User: The target is a bacterial guanylate kinase: MCMNPMAPNDPVAPDKSAGSGRLFVVSAPSGAGKSTLCQAARKQLPDLVYSVSSTTRPPRPGEQDGRDYFFVSREDFQKGIDKGLWVEWAQVHDNYYGTSARFIDGHLDAGRDVLMDIDVQGARQILERYPQTITIFIMVPSMAALRQRLTARGQDDMDVIEKRLRNAEAEIAQKERYRYVVVNDDLPAAIDRFVRILNGEAD

The starting binder is a nanobody (VHH): QVQLQESGGGLVQPGGSLRLSCAASGSISRFMSIGWYRQPPGKQREWVATIDKGGDLYYADSVKGRFAISRDNAKNTVYLQMNDLKPEDTAVYYCNAVSLFENSWGQGTQVTVSS

Predicted complex (target, then binder):
């Protein structure tokens, strides 16, 4: 019977020096087609982890804890703030939203790639903590094209559309801070470029 | 802090199977993820498999198609079914559970695959 080798001063936690997962952030102005590109990427890349946010908002009917959100108490969210356990967080109306550092680190340390769908402000918080994050901005071919897409949906009046266009201009002004820009003009081509970036096949 | 206890390790011939268990001292449904790591002799600890709270399963390339992770929330236990075992699967296997406030590890169970 071979005796188990004695482990030298074995730490309980894993050694993080071997982690190789990549963190991706995607941002886009409203109406640029970000959700369509993300859905296509998730189908083509089943091992890609899509980030699950935490929220203090109660679950709506049909939402699943751990799939749609991690639902946490306001007290626990605040403790996470105090202990620096959120890689990014924000208050939206009466509720908090954030992304757990342990969620992100756990996947990256295991060598799994993670995609975060967040706005420009969230991307800034991520880059402070994860400077090697691969950042992707989804563009429209023009502001005229964006206006046409927002107007064609027929869901908003013109005052709302003009506000969305102003917000989009502010977000687009930040695109030069992103490592990659994907212009969504021809949808199949945009999906192909987005997936190639996520696979490490761009540049 | 939850206590995690691995069991089911042992000596097995190449091509054999083992089923590892990780029994938790409390509810496992509260963890964002729970999974298995292993440390081969003289090597760094490496990730093997994970089950997320939402039910998604992830495997290291080296074990895909041979290993299966599962859980039983009623018994507060996570399993690793290991089939078609190879000498390179020889390692101490560790259970790990992660929540917002906890990153808990078990003590490990030895798996030895030897002819």
């Amino acid at each position: 019977m071979c005796m188990n080798p004695m482990a030298p001063n074995d730490p309980v936690a894993p050694d993080k020096s071997a982690g190789s997962g990549r963190l991706f952030v995607v941002s886009a102005p409203s109406g640029a087609g970000k959700s369509t590109l993300c859905q296509a990427a998730r189908k083509q890349l089943p091992d890609l982890v899509y980030s699950v946010s935490s929220t203090t908002r109660p679950p709506r009917p049909g939402e699943q804890d751990g799939r749609d959100y991690f639902f946490v108490s306001r007290e626990d969210f605040q403790k996470g703030i105090d202990k620096g356990l959120w890689v990014e967080w924000a208050q939206v109306h009466d509720n908090y939203y954030g992304t757990s550092a342990r969620f992100i680190d756990g996947h990256l340390d295991a060598g799994r790639d993670v995609l975060m769908d967040i706005d420009v402000q969230g991307a800034r918080q991520i880059l402070e903590r994860y400077p090697q994050t691969i950042t992707i901005f989804i563009m429209v071919p023009s502001m005229a094209a964006l206006r046409q897409r927002l107007t064609a949906r027929g869901q908003d009046d013109m005052d709302v559309i003009e506000k969305r266009l102003r917000n989009a201009e502010a977000e687009i002004a930040q695109k030069e801070r992103y490592r990659y820009v994907v212009v969504n003009d021809d949808l199949p081509a945009a999906i192909d470029r987005f997936v190639r970036i996520l696979n490490g096949e761009a540049d | 802090q939850v206590q995690l206890q691995e069991s089911g390790g042992g000596l097995v011939q190449p091509g054999g199977s083992l089923r590892l268990s990780c029994a938790a001292s409390g509810s496992i449904s509260r963890f964002m993820s729970i999974g298995w790591y292993r440390q081969p002799p003289g090597k760094q600890r490496e990730w093997v498999a994970t089950i997320d709270k939402g039910g998604d399963l992830y495997y290291a390339d080296s074990v895909k198609g041979r290993f299966a992770i599962s859980r039983d929330n009623a018994k507060n236990t996570v399993y690793l079914q290991m089939n078609d075992l190879k000498p390179e699967d020889t390692a101490v296997y560790y259970c790990n559970a992660v929540s917002l406030f906890e990153n808990s590890w078990g003590q490990g169970t030895q798996v030895t695959v030897s002819s």

Where does it sit?

Reply: It covers a site that includes the target's helical residues D76, K79, R102, F103 and H107, strand residue S100, and loop residues such as D65, G66, R67, F70, L85 and W86. Numbering is sequential along each chain, with no antibody scheme. All structures and binding effects here are computed, and none is measured. Each design is compared with the parent, the best design up to that point.

User: What does M32G do in the binder's CDR1?

Reply: M32 packs against the target's F70, S100, R102 and F103. With glycine, predicted binding is greatly reduced, and no reliable pose emerges. Removing the side chain probably leaves a hole between the target's two aromatic rings.

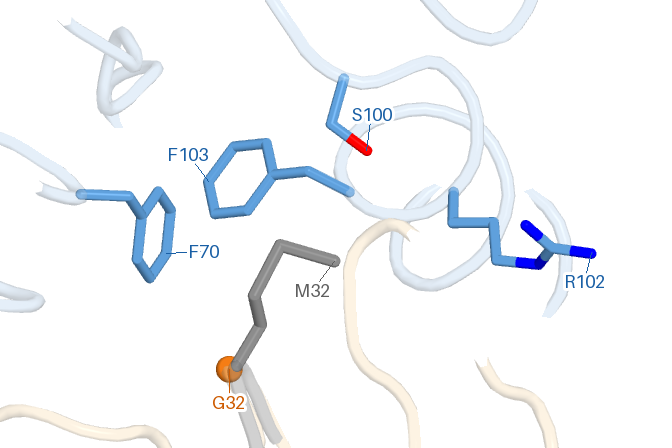
M32G on the parent's pose, with the old side chain gray, the new residue orange and target F70, S100, R102 and F103 blue. Only one of the repeated predictions is pictured each time, with dashes for its possible hydrogen bonds; the text counts only contacts that most of the models share.

User: And S99P in CDR3?

Reply: S99 only grazes the target's R102. The design underperforms badly in silico, and its placement is uncertain. So little contact cannot explain that, but proline restricts the backbone and may distort the loop carrying the binder's L100 and F101.

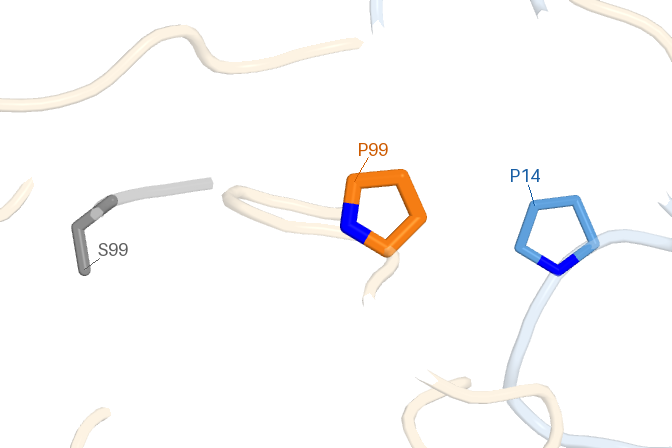
S99P laid onto the parent's pose, with target P14.

User: What about F101Y, in the same loop?

Reply: F101 lies against the target's D76, K79 and L85. Tyrosine is predicted to weaken binding sharply, leaving no dependable pose. It adds only a hydroxyl, which suggests that the ring occupies a snug spot with little room for a polar tip.

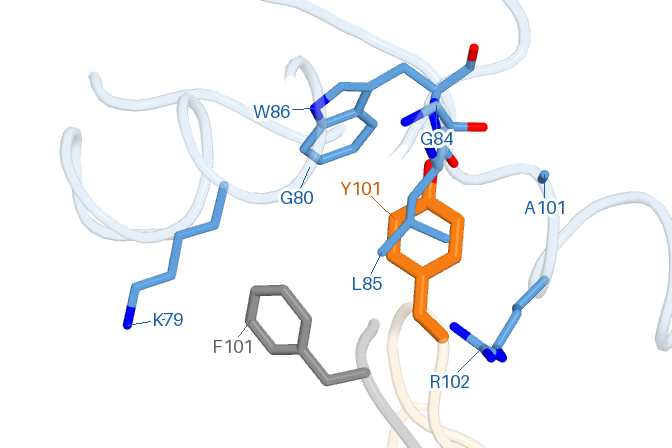
F101Y laid onto the parent's pose, near target K79, L85, W86 and R102.

User: How does F101I compare?

Reply: It replaces the same ring on the target's D76, K79 and L85, and is expected to be a much weaker binder than the parent. I101 makes a backbone hydrogen bond to target R102, but the ring's packing is gone, and binder L100 loses touch with target L85. Both substitutions suggest that phenylalanine's particular shape matters, beyond its hydrophobicity.

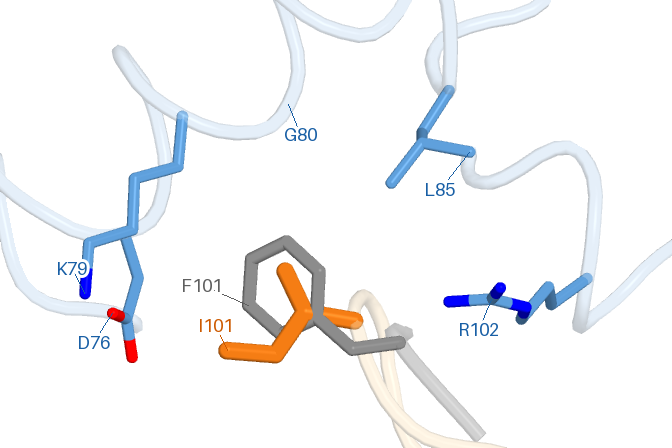
F101I with target D76, K79, G80, L85 and R102.

User: What happens with D56N in CDR2?

Reply: D56 forms a salt bridge with the target's R67. Predicted binding is improved, and this design becomes the parent. N56 has no lasting contact with the target, so the contacts do not explain the gain. An exposed salt bridge can be worth little, because both charges are already well solvated by water.

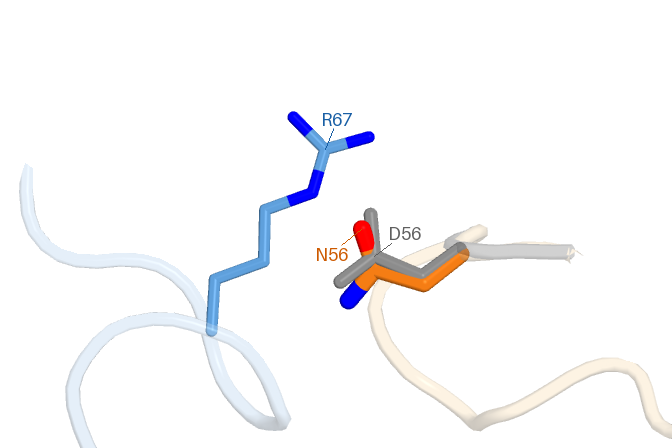
D56N with target R67.

User: And V98F in CDR3?

Reply: V98 rests on the target's R102. Phenylalanine underperforms by a wide margin in silico. It reaches target R102, F103 and G106, but the pose shifts and binder M32 loses its packing on target F103. The ring is probably too bulky, gaining contacts at the cost of the existing fit.

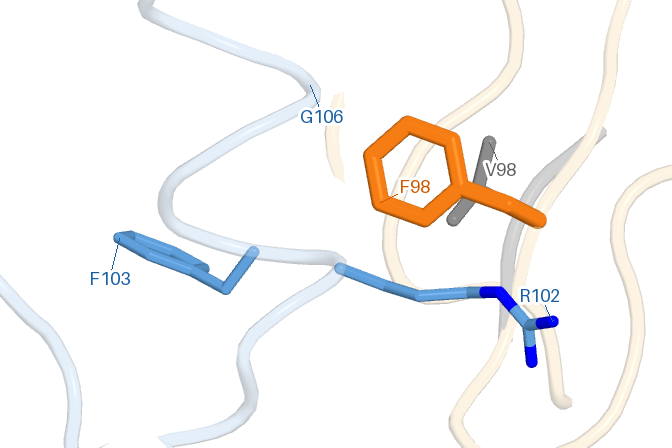
V98F with target R102, F103 and G106.

User: What does G54Y do in CDR2?

Reply: G54 hydrogen-bonds through its backbone to the target's R67. Predicted binding is heavily reduced, and the model cannot place the binder with confidence. A large ring may crowd the target loop at this close approach.

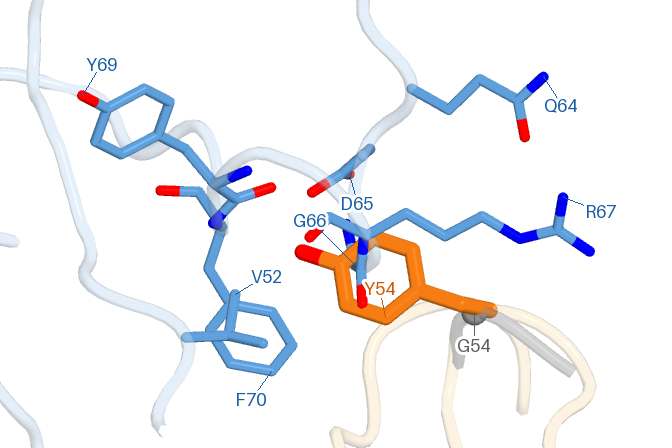
G54Y laid onto the parent's pose, near target D65, G66, R67 and F70.

User: And G54K?

Reply: This changes the same glycine, whose backbone bonds to target R67. It too is expected to be a far weaker binder, with no trustworthy pose. Since a flexible, charged side chain fares like an aromatic one, the likely cause is a lack of space or a backbone shape that suits glycine.

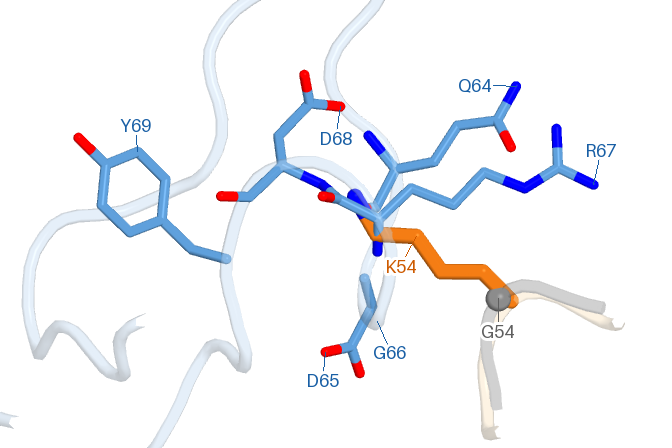
G54K laid onto the parent's pose, near target D65, G66, R67 and D68.

User: What about N103D in CDR3?

Reply: The binder's N103 just brushes the target's R102. Aspartate outperforms it in silico, so the parent now carries D56N+N103D. Contact with R102 remains marginal, while elsewhere binder D61 no longer sits close to the like-charged target D47. That relief, or a loose attraction to the arginine, may contribute, though the contacts do not settle the cause.

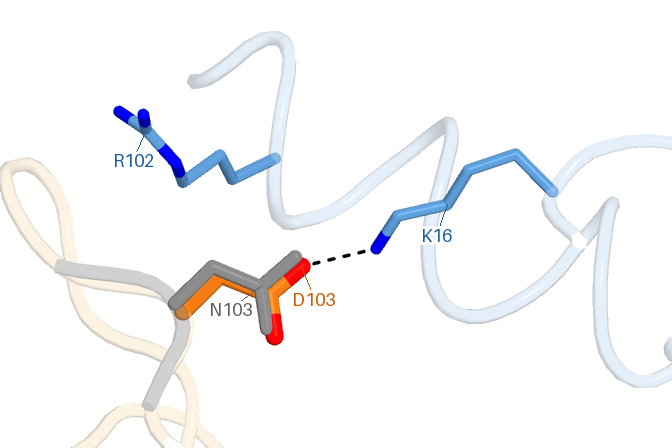
N103D with target K16 and R102.

User: How does S33Y in CDR1 fare?

Reply: S33 makes no consistent contact with the target. Tyrosine is predicted to strengthen binding and is carried forward alongside D56N+N103D. Y33 packs against the target's F103 and H107 and hydrogen-bonds to the backbone of target R102. It probably fills space that serine cannot reach, with the ring covering the helix and the hydroxyl finding a polar partner.

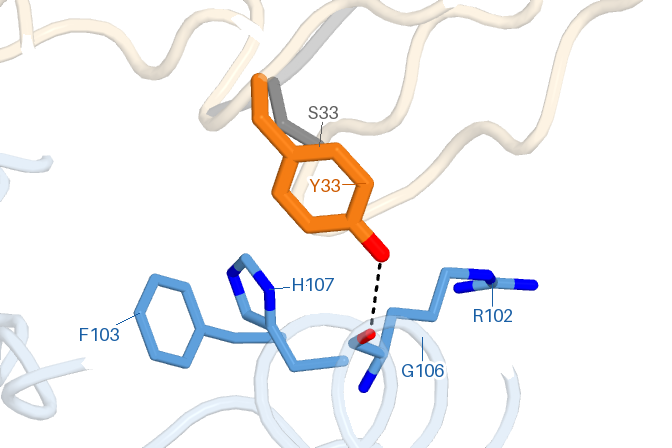
S33Y with target R102, F103, G106 and H107.

User: And M32Q, next door?

Reply: M32 is still packed against the target's F70, S100, R102 and F103. With glutamine, predicted binding is reduced. Q32 keeps F70 and F103 but loses the other two, although binder L100 now touches target S100. Together with the larger loss for glycine, this suggests that length helps here and that a nonpolar side chain suits the aromatic surroundings best.

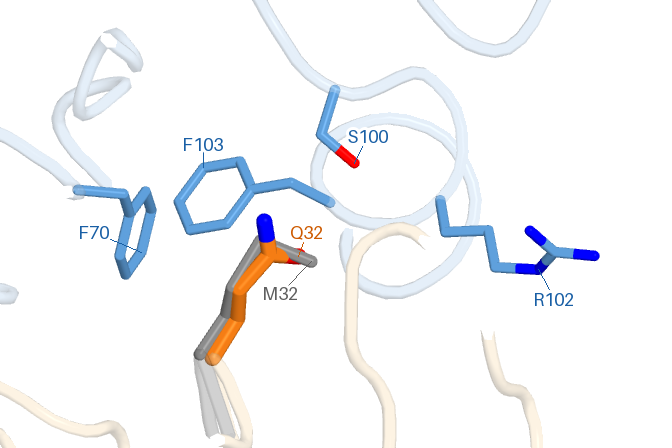
M32Q with target F70, S100, R102 and F103.

User: What does E102Q do in CDR3?

Reply: The binder's E102 makes only glancing contact with the target's R102. Predicted binding is essentially unchanged, and the parent stays. Q102 is just as peripheral, so the negative charge here seems to contribute little.

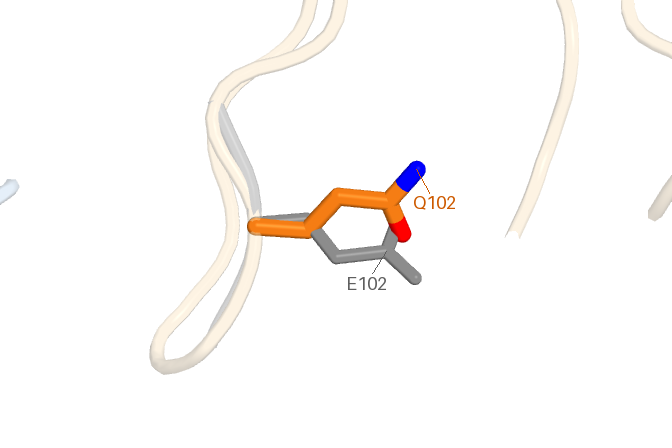
E102Q, with the parent laid onto the new pose and no target residue close enough to draw.

User: And E102L?

Reply: It replaces the same glutamate at the fringe of target R102. The design performs about as well as the parent in silico and is not adopted. L102 hardly meets the arginine either, and new packing between binder R45 and target P14 brings no evident benefit. Charged, polar and hydrophobic residues all seem acceptable at this position.

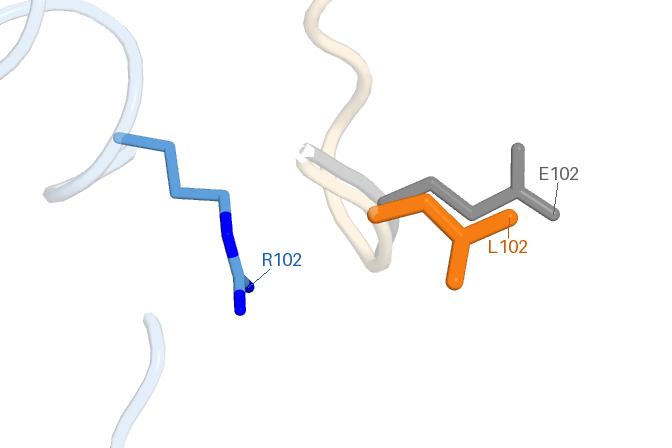
E102L, with the parent laid onto the new pose and target R102 shown.

User: What about Y33G in CDR1?

Reply: Y33 packs on the target's F103 and H107 and bonds to the backbone of target R102. Glycine is predicted to weaken binding greatly. Like the original serine, G33 holds no stable contact, which supports the idea that the tyrosine side chain itself supplies the benefit.

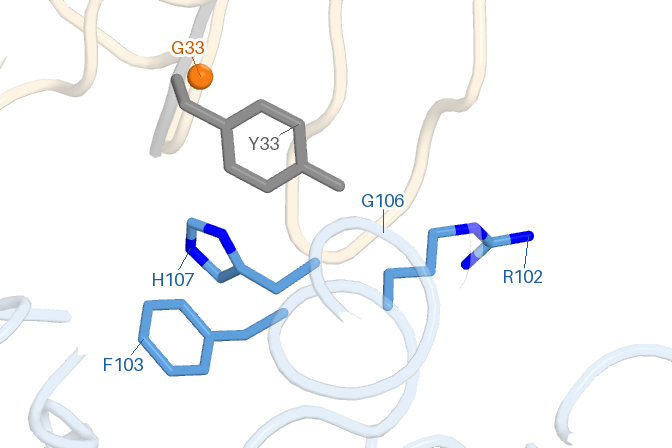
Y33G with target R102, F103, G106 and H107.

User: How does L100K in CDR3 do?

Reply: The binder's L100 nestles against the target's L85 and W86, and its backbone hydrogen-bonds to target R102. The lysine design is expected to be a much weaker binder and yields no convincing pose. Burying a charge against that hydrophobic patch is probably costly.

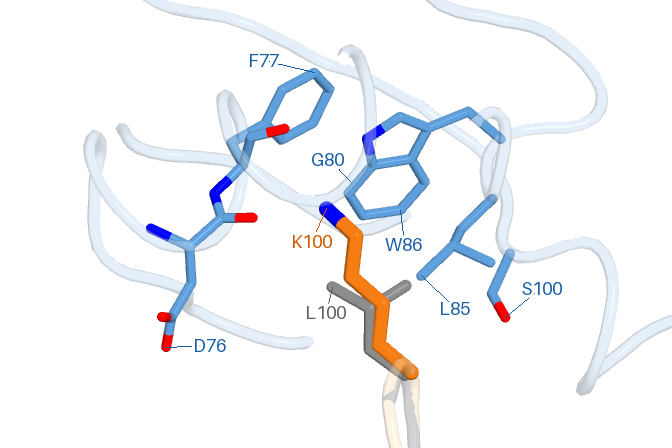
L100K laid onto the parent's pose, near target F77, L85, W86 and S100.

User: And S99P on the current parent?

Reply: S99 has only a light touch on the target's R102, and proline again underperforms severely in silico. This time there is a pose to inspect, with P99 still at the margin. Binder F101 gains a backbone hydrogen bond and binder D103 a salt bridge, both to target R102, but binder L100 comes off target L85. Proline likely reshapes the loop, and the new polar contacts do not appear to compensate.

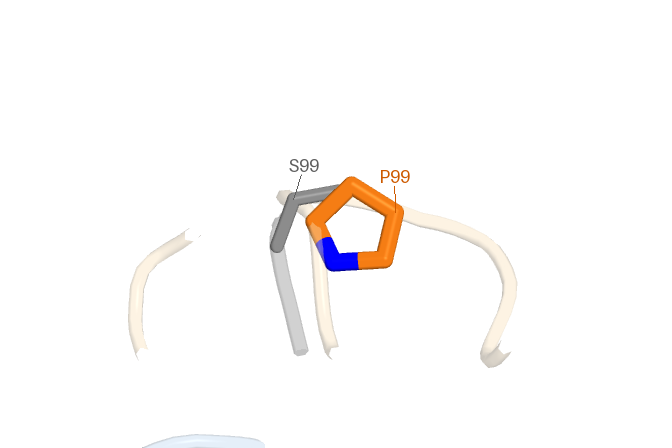
S99P, with no target residue close enough to draw.

User: Which design is best overall?

Reply: The one with S33Y+D56N+N103D, which far outperforms the starting nanobody in silico and has a confidently predicted interface. Its sequence is: QVQLQESGGGLVQPGGSLRLSCAASGSISRFMYIGWYRQPPGKQREWVATIDKGGNLYYADSVKGRFAISRDNAKNTVYLQMNDLKPEDTAVYYCNAVSLFEDSWGQGTQVTVSS

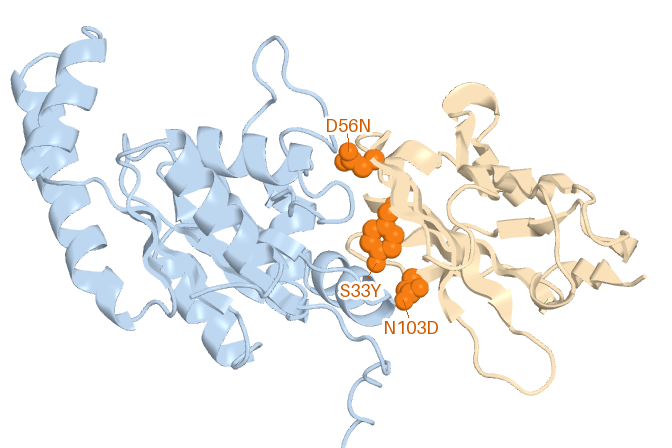
The final complex, with the target pale blue, the binder pale orange and the side chains that differ from the start as orange spheres.

User: What does this target want from a binder?

Reply: The predictions favor closely fitted, largely hydrophobic packing around the target's R102 and F103. On the binder, that means a long nonpolar M32 against target F70 and F103, an aromatic Y33 that reaches target H107 and offers a hydrogen bond, and a compact V98 on target R102. In CDR3, they favor L100 on target L85 and W86, F101 on target D76, K79 and L85, and serine over proline at 99. In CDR2, they favor glycine at 54, close against target G66 and R67.

At the binder's edges, N56 and D103 are preferred for less certain reasons, and position 102 is tolerant. The binder's W47, K53, Y58 and K64 also contact the target, but their importance is untested.

The predictions argue against stripping the side chain from binder position 32 or 33, adding bulk at 54 or 98, and putting polar groups at 32, 100 or 101. Extra contacts or salt bridges are no guarantee of better predicted binding, especially when the central packing is disturbed.